The starting design was a 63-residue minibinder that laid two helices and a C-terminal loop against a largely helical face of its target, a DUF86 domain-containing protein.

Starting design: MLSPEEERALRLFARFARQYAELAEAADPDDPDDRERLDSFSSFFAQLYEAVLRNGPDAVLAR

Target: MEEGLIKITPNKEKAKSILKMVENTLDMIRIIDVSKFSSNITKEYYEIIRELISIVLLLDGYKTIGEGAHKKLIEYLESNYNQFGNYEILLIDDLRKIRNKIAYDGFFVKEEYIQRNLEDIQKIISKLKEIISKRIYKLD

Computed backbone of the complex, before any changes:
Amino acid sequence: MEEGLIKITPNKEKAKSILKMVENTLDMIRIIDVSKFSSNITKEYYEIIRELISIVLLLDGYKTIGEGAHKKLIEYLESNYNQFGNYEILLIDDLRKIRNKIAYDGFFVKEEYIQRNLEDIQKIISKLKEIISKRIYKLD
Amino acid sequence: MLSPEEERALRLFARFARQYAELAEAADPDDPDDRERLDSFSSFFAQLYEAVLRNGPDAVLAR
Repeated sequence: MEEGLIKITPNKEKAKSILKMVENTLDMIRIIDVSKFSSNITKEYYEIIRELISIVLLLDGYKTIGEGAHKKLIEYLESNYNQFGNYEILLIDDLRKIRNKIAYDGFFVKEEYIQRNLEDIQKIISKLKEIISKRIYKLD
Repeated sequence: MLSPEEERALRLFARFARQYAELAEAADPDDPDDRERLDSFSSFFAQLYEAVLRNGPDAVLAR
């Protein structure tokens, strides 16, 4: 019994579409001046990670709903995918909290936050993309 | 005429506009996740586009 988790039909075409959007967003971030857009870029890294986790759930046949749907995505990842260590889960949750502060309070994120965390963020994204790629392409 | 930087920015924005249109056509208006995705995407795009219009591509492009 998983509250806020509903069973859905997996949809590879939707997964591919969202993944294409994620790839385009990553390409854009690489050419944007992080010193001028640090809060936006931090928010976008969280959105990329959230969408990738959503694809993992979608491919597993699930979707989160209701209050706290973003946090439930992170909890699902923690519970079902042990390749993510405790510190990686905490970083994703920290990004979720920061994204909420940006969206509702106009919170400013210094470039130094990205500098400190970028390598770990990129590693999380890479792990998620690898899980998704194996599922979408069936790995012959 | 257009500088190389202006051309790069325009090609990038054309790519974003195409992606937005594809997402909007595929979106289920009753799915809050689809609505949130479109909102987040358009908000980011709009802020970058306004910065380019106001200050040129150097306002947004990395060195």

The binder's Leu12, Phe16, Leu23, Phe41, Phe44 and Leu48 covered a nonpolar strip formed by target Met21, Met28, Ile31, Ile32 and Phe37. At one end, acidic binder residues met target Lys14, Lys63 and Arg99; at the other, the terminal loop hydrogen-bonded to the target's backbone.

All structures and binding outcomes here were computed, not measured. Each variant was built on the best design so far, the incumbent, and its substitutions were carried forward only if it improved on that design.

## Variant 1

Against the incumbent, alanine 26 to leucine likely tied on predicted binding. Ala26, in the binder's first helix, had no persistent target contact, and leucine only grazed target Ser17. The extra bulk apparently found little to cover.

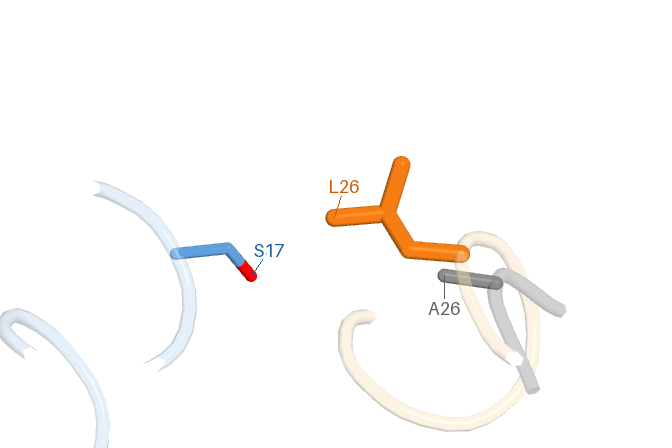
Alanine 26 to leucine beside target Ser17, with the old side chain gray, the new one orange and target residues blue. In every panel, a dashed line is a polar contact in that particular model; the text goes by what most predictions agree on, which may be fewer bonds.

## Variant 2

Alanine 59 to phenylalanine with valine 60 to lysine seemed to leave predicted affinity lower. In the terminal loop, Val60 had rested on target Phe37 and formed a backbone hydrogen bond with target Asp33. Both new residues merely brushed target Ile31, which lost its backbone bond to binder Ala62. The pair probably unseated the loop.

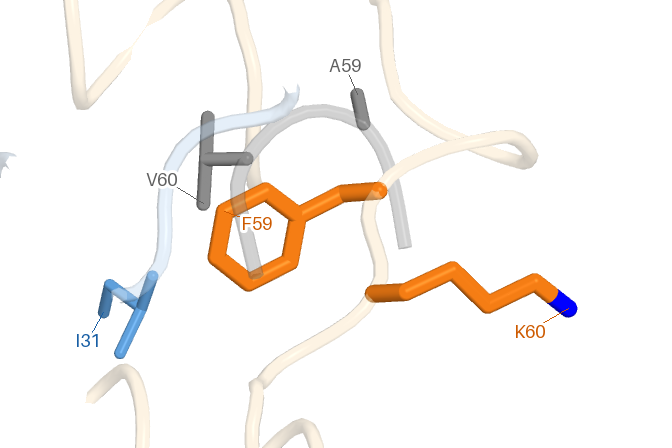
Alanine 59 to phenylalanine and valine 60 to lysine near target Ile31, with the old binder laid onto the new pose.

## Variant 3

The variant with glutamine 47 to phenylalanine and alanine 62 to proline was predicted to bind about as tightly as the incumbent. In the second helix, position 47 exchanged a hydrogen bond to target Asn40 for packing against that residue and target Phe37. Proline, which has no backbone NH, lost the bond to target Ile31 but lay against target Ile31, Ile32 and Asp33. Added packing may have offset the lost bonds.

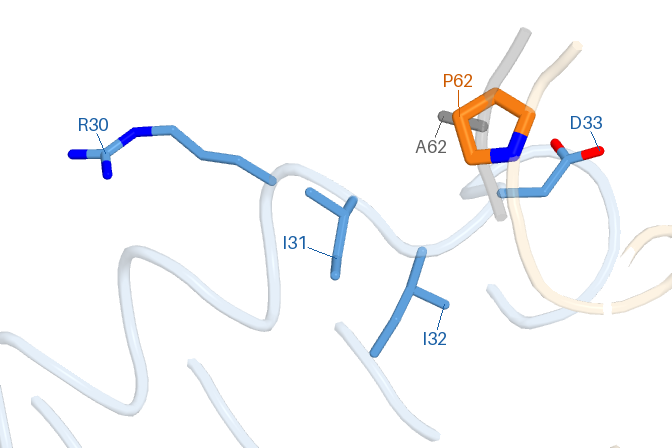
Alanine 62 to proline with target Arg30, Ile31, Ile32 and Asp33.

## Variant 4

After glutamine 47 to histidine, computed affinity held. The hydrogen bond to target Asn40 gave way to light contact with target Phe37 and Asn40, suggesting that this bond contributed little.

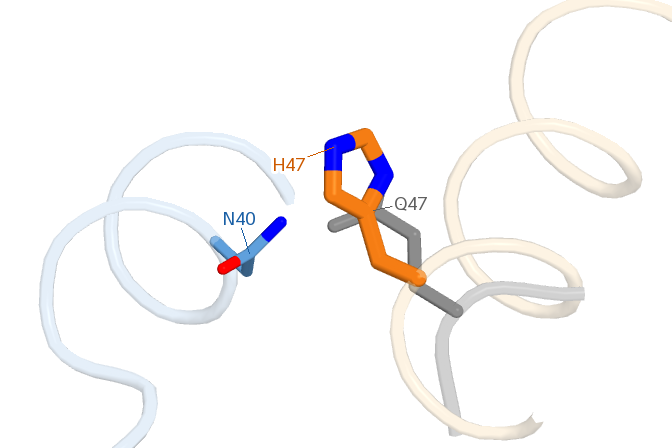
Glutamine 47 to histidine beside target Asn40.

## Variant 5

Arginine 37 to serine with phenylalanine 44 to glutamine was a probable impairment to modelled binding. In the second helix, Arg37 had lain across target Ile18 and Met21 and formed a salt bridge with target Glu51; serine offered only a hydrogen bond to that glutamate. Gln44 hydrogen-bonded to target Thr25 but gave up the ring's contacts with target Met28 and Ile32. Both substitutions removed nonpolar contact, so either could have been responsible.

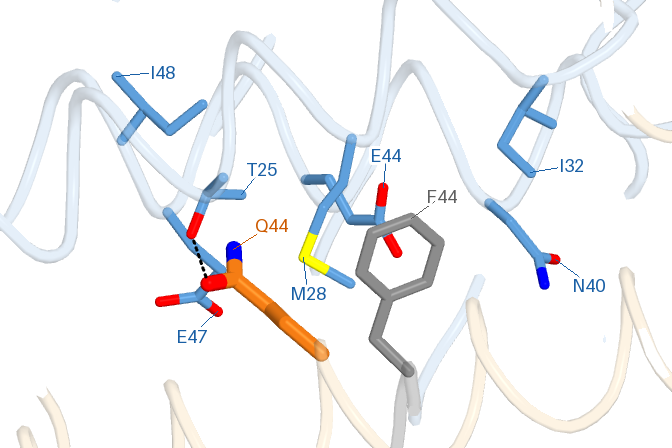
Phenylalanine 44 to glutamine among target residues including Thr25, Met28, Ile32 and Glu44.

## Variant 6

With valine 60 to histidine and alanine 62 to glutamate, predicted binding went down. The loop's backbone bonds to target Asp33 and Ile31 disappeared along with its packing at these positions, and the new residues only skimmed target Lys36. As in variant 2, a larger, polar residue at position 60 accompanied a loss of loop anchoring.

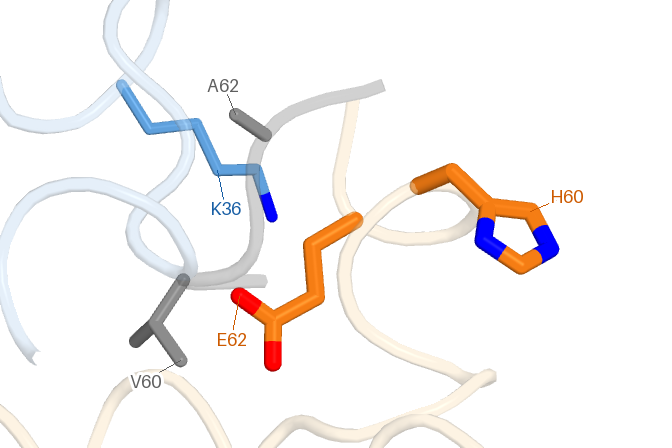
Valine 60 to histidine and alanine 62 to glutamate near target Lys36, with the old binder superposed on the new pose.

## Variant 7

Leucine 12 to phenylalanine with arginine 37 to lysine likely matched the incumbent in computed binding. In the first helix, Phe12 kept contact with target Met28 and Ile31 and also reached target Ile32. Lys37 preserved the salt bridge to target Glu51 but not arginine's packing, and nearby binder aspartates lost their salt bridges. Gains and losses may have cancelled.

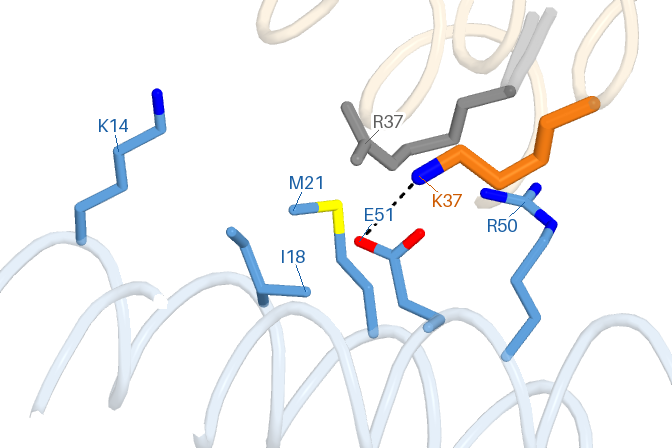
Arginine 37 to lysine with target Lys14, Ile18, Met21, Arg50 and Glu51.

## Variant 8

Glutamine 19 to leucine with leucine 48 to serine appeared to leave predicted affinity far higher. In the first helix, Gln19 had touched target Met21 and hydrogen-bonded to target Asn24; leucine fitted against both and against target Lys20. The backbone of binder Leu12 now bonded to that asparagine instead. In the second helix, Ser48 surrendered most of leucine's contact with target Ile32 and Phe37.

Leu19 was the likelier source of the gain, since leucine suits methionine and the hydrocarbon stem of lysine, but neither substitution was tested alone. Both entered the new incumbent.

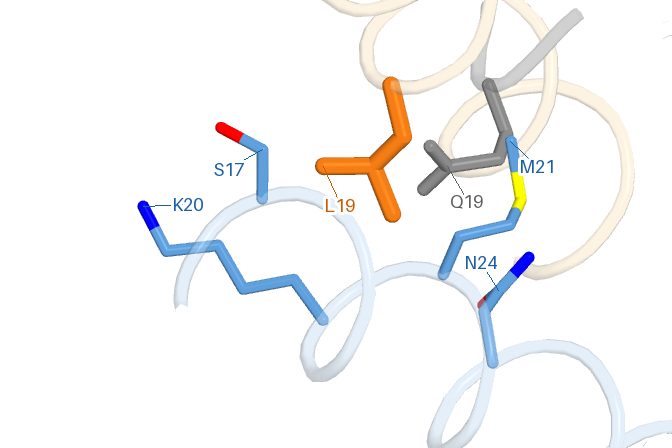
Glutamine 19 to leucine with target Ser17, Lys20, Met21 and Asn24.

## Variant 9

Taken alone, alanine 59 to glutamine gave a variant expected to bind about as tightly as the incumbent. Both side chains made only glancing contact with target Lys36 and Phe37, as befits a loop position at the interface's edge.

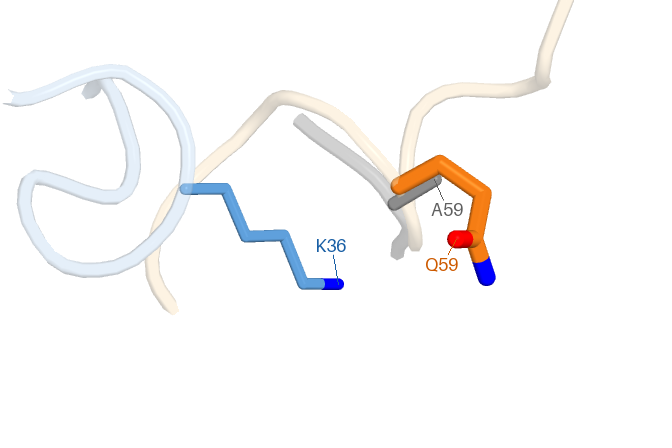
Alanine 59 to glutamine beside target Lys36.

## Variant 10

As a result of leucine 12 to lysine and glutamate 36 to tyrosine, modelled affinity decreased. Lys12 still touched target Met28 but lost target Asp27, Ile31 and the backbone bond to target Asn24. In the second helix, Tyr36 replaced a like-charge approach to target Glu47 with a hydrogen bond, but forfeited a salt bridge to target Arg50. Either that loss or placing a charge on the nonpolar strip could explain the decline.

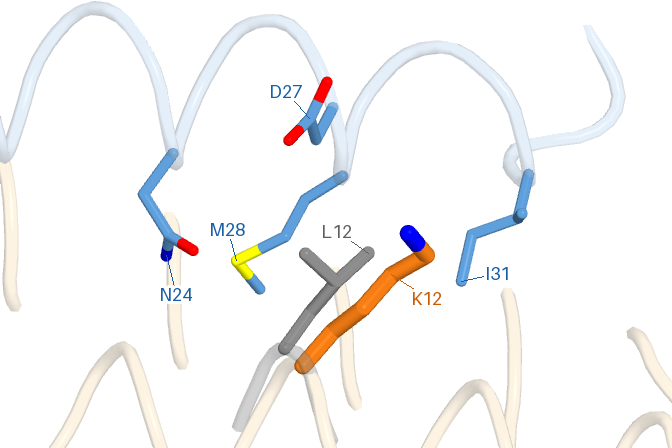
Leucine 12 to lysine with target Asn24, Asp27, Met28 and Ile31.

## Variant 11

Phenylalanine 13 to leucine with leucine 19 to glutamine was predicted to be a large impairment. Position 13, in the first helix, lost its hold on target Met28. Gln19 hydrogen-bonded to target Met21, Asn24 and Thr25, while contact with target Lys20 and the backbone bond from binder Leu12 disappeared. Polar groups must shed water to pair, so added hydrogen bonds need not help. The result supported the case for Leu19, although losing Phe13 may also have mattered.

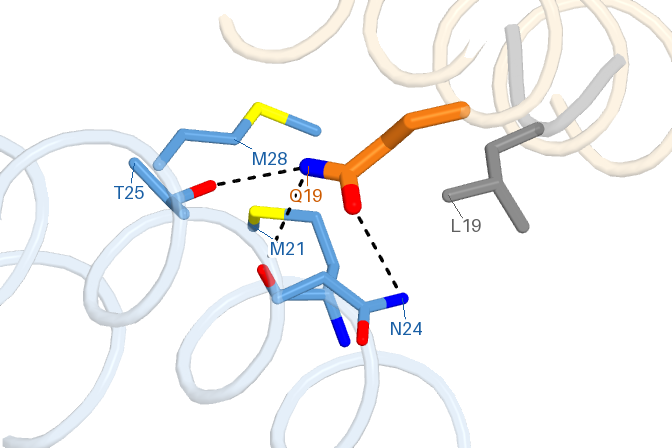
Leucine 19 to glutamine with target Met21, Asn24, Thr25 and Met28, the old binder overlaid on the new pose.

## Variant 12

When alanine 59 was changed to glutamate, computed binding stayed put. A faint contact with target Lys36 became a salt bridge, but at the rim of an interface competition from water probably leaves such a pair little net value.

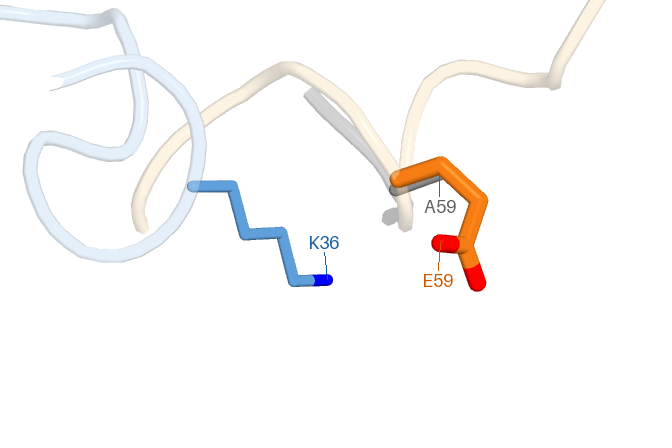
Alanine 59 to glutamate beside target Lys36.

## Variant 13

Against the incumbent, leucine 19 to phenylalanine with aspartate 33 to leucine likely lost heavily on predicted binding. Phe19 left target Lys20 and reached target Thr25 and Met28. Early in the second helix, Leu33 traded a salt bridge with target Lys63 for contact with target Arg50, Ala69 and His70. The binder shifted, and its Leu12 lost target Asn24, Asp27 and Met28. The bulkier ring, the missing charge or both may have displaced it.

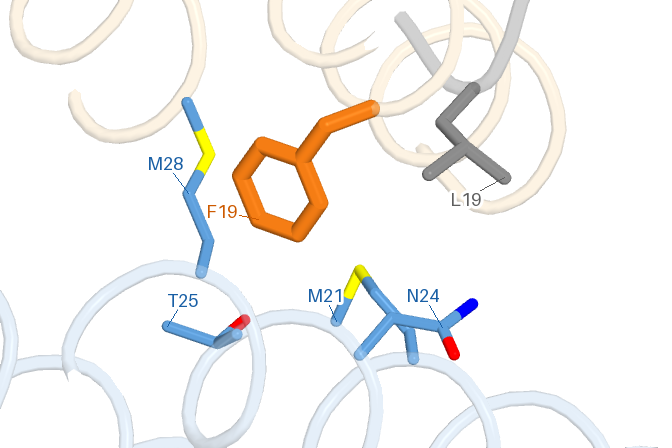
Leucine 19 to phenylalanine with target Met21, Asn24, Thr25 and Met28, the old binder laid onto the new pose.

## Variant 14

Phenylalanine 16 to serine with alanine 59 to glutamine seemed to leave modelled affinity where it was. In the first helix, position 16 exchanged packing against target Met21 for a hydrogen bond to target Asn24, while Gln59 made no lasting contact. Binder Arg37 and Phe41 picked up target Met21 and Met28, respectively, perhaps compensating for the missing ring.

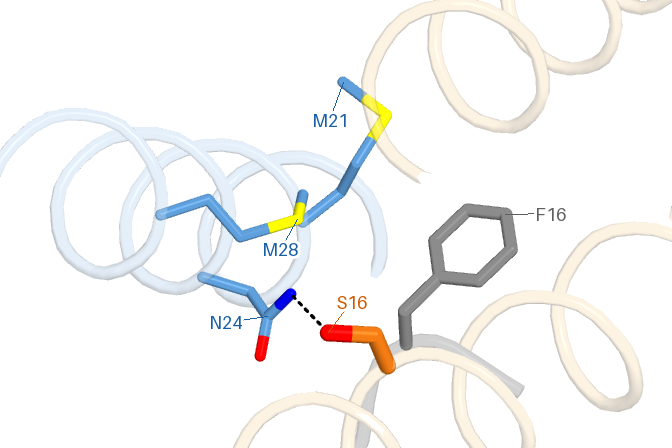
Phenylalanine 16 to serine with target Met21, Asn24 and Met28.

## Variant 15

The variant carrying tyrosine 20 to phenylalanine and leucine 23 to tyrosine was expected to bind less tightly than the incumbent. In the first helix, position 20 grazed target Met21 with either ring. Leu23 had nestled among target Ser17, Ile18 and Met21, whereas tyrosine kept only the methionine. Poorer fit at position 23 was a plausible cause, though it was not isolated.

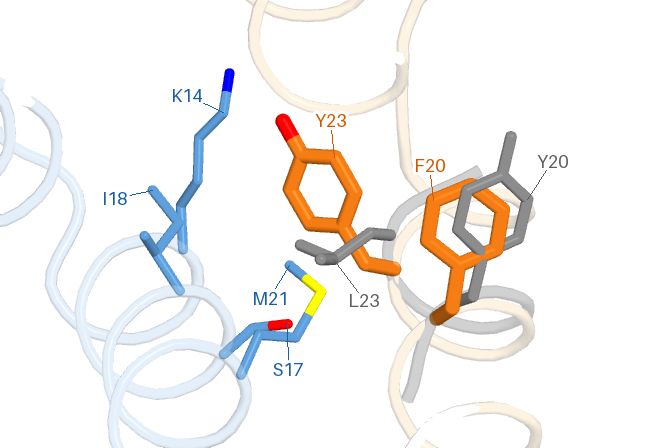
Tyrosine 20 to phenylalanine and leucine 23 to tyrosine with target Lys14, Ser17, Ile18 and Met21.

## Variant 16

Following aspartate 34 to glutamine and leucine 61 to valine, predicted affinity decreased sharply. Neutral Gln34, in the second helix, lost the salt bridge to target Lys14, while Val61 maintained the loop's contact with target Ile31. Binder Phe45 also parted from target Asn24 and Thr25. These changes did not fully explain so large a fall, since variant 7 had lost the same bridge and tied.

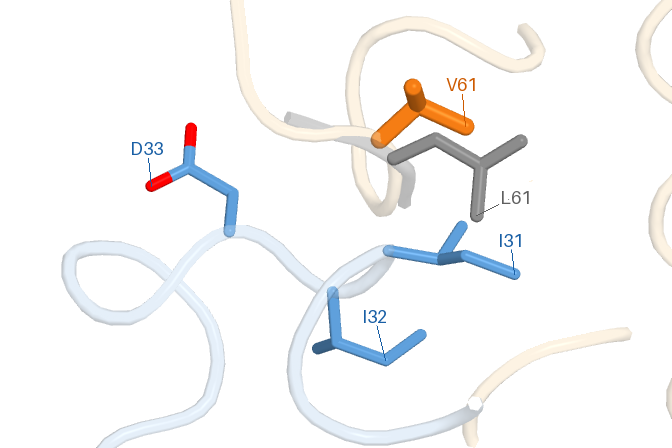
Leucine 61 to valine with target Ile31, Ile32 and Asp33.

## Variant 17

Leucine 12 to isoleucine was a probable improvement in computed binding. Isoleucine kept the same contacts with target Asp27, Met28 and Ile31 and the backbone bond to target Asn24. Nearby, binder Phe13, Phe16 and Tyr20 gained contact with target Ile31, Met28 and Met21, respectively, although binder Phe45 and Asp58 lost interactions. Moving the side chain's branch point may have seated the first helix better. This variant became the incumbent.

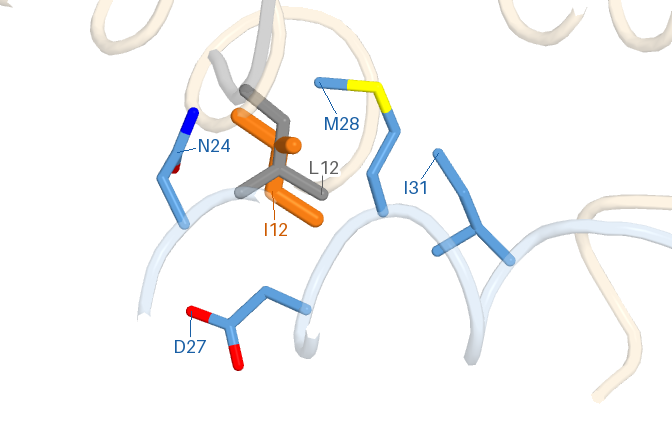
Leucine 12 to isoleucine with target Asn24, Asp27, Met28 and Ile31.

## Variant 18

With alanine 9 to phenylalanine and serine 48 to leucine, predicted binding went up. Ala9, in the first helix, had scarcely reached target Ile31; phenylalanine covered it and target Met28. Ser48 had touched target Ile32, and leucine added target Met28 and Phe37. Both enlarged side chains plausibly helped bury the nonpolar strip, even though the aromatic contacts gained in variant 17 were lost. Both were carried forward.

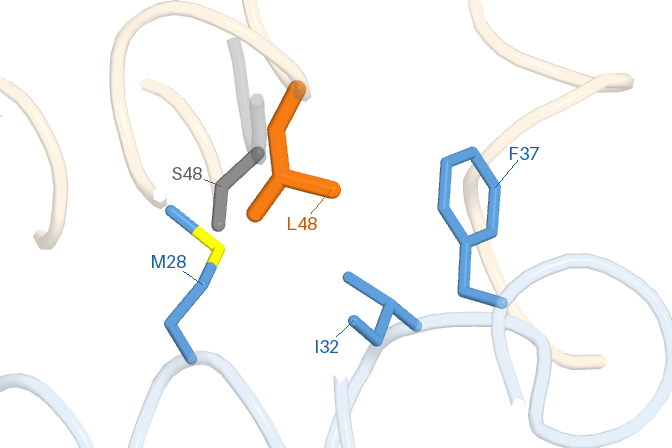
Serine 48 to leucine with target Met28, Ile32 and Phe37.

## Variant 19

Serine 43 to alanine with alanine 51 to glutamate likely lost to the incumbent by a wide margin in modelled binding. In the second helix, position 43 had no stable target contact before or after. Glu51 stayed against target Phe37 and added a salt bridge to target Lys36, but the binder moved, and its Phe9 lost target Met28 and Ile31. Accommodating a larger, charged residue may have disturbed the distant packing, though an indirect effect of Ala43 could not be excluded.

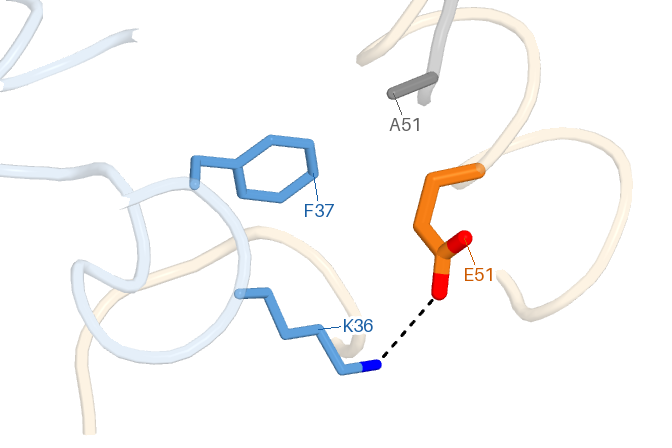
Alanine 51 to glutamate with target Lys36 and Phe37.

## The final design

The best design was variant 18, predicted to bind far better than the start, with a confidently modelled interface. It carried alanine 9 to phenylalanine, leucine 12 to isoleucine and glutamine 19 to leucine; position 48 had returned to its original leucine.

Final design: MLSPEEERFLRIFARFARLYAELAEAADPDDPDDRERLDSFSSFFAQLYEAVLRNGPDAVLAR

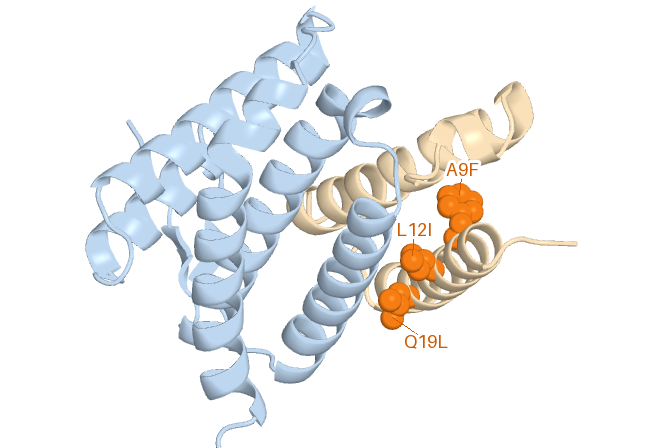
The final complex, with the target pale blue, the binder pale orange and side chains that differ from the start as orange spheres.

The predictions favored well-fitted nonpolar side chains along the target's strip from Met21 to Phe37. In the binder's first helix, that meant Phe9 and Ile12 over target Met28 and Ile31, and leucines at 19 and 23 around target Met21. In the second, Phe41, Phe44, Leu48 and a small Ala51 continued the surface. They also favored retaining binder Asp33, Asp34, Glu36 and a positive residue at 37 opposite complementary target charges, and Val60 to seat the terminal loop. Of the gains, only Ile12 was isolated; the other preferences were inferred from paired substitutions or contacts alone.

Binder positions 16, 26 and 47 tolerated the replacements tried, as 59 did polar ones, but new salt bridges to target Lys36 brought no predicted gain. The computed results argued against designs with charge at binder positions 12, 51 or 60, glutamine at 19 or 44, or aromatic rings at 19 or 23.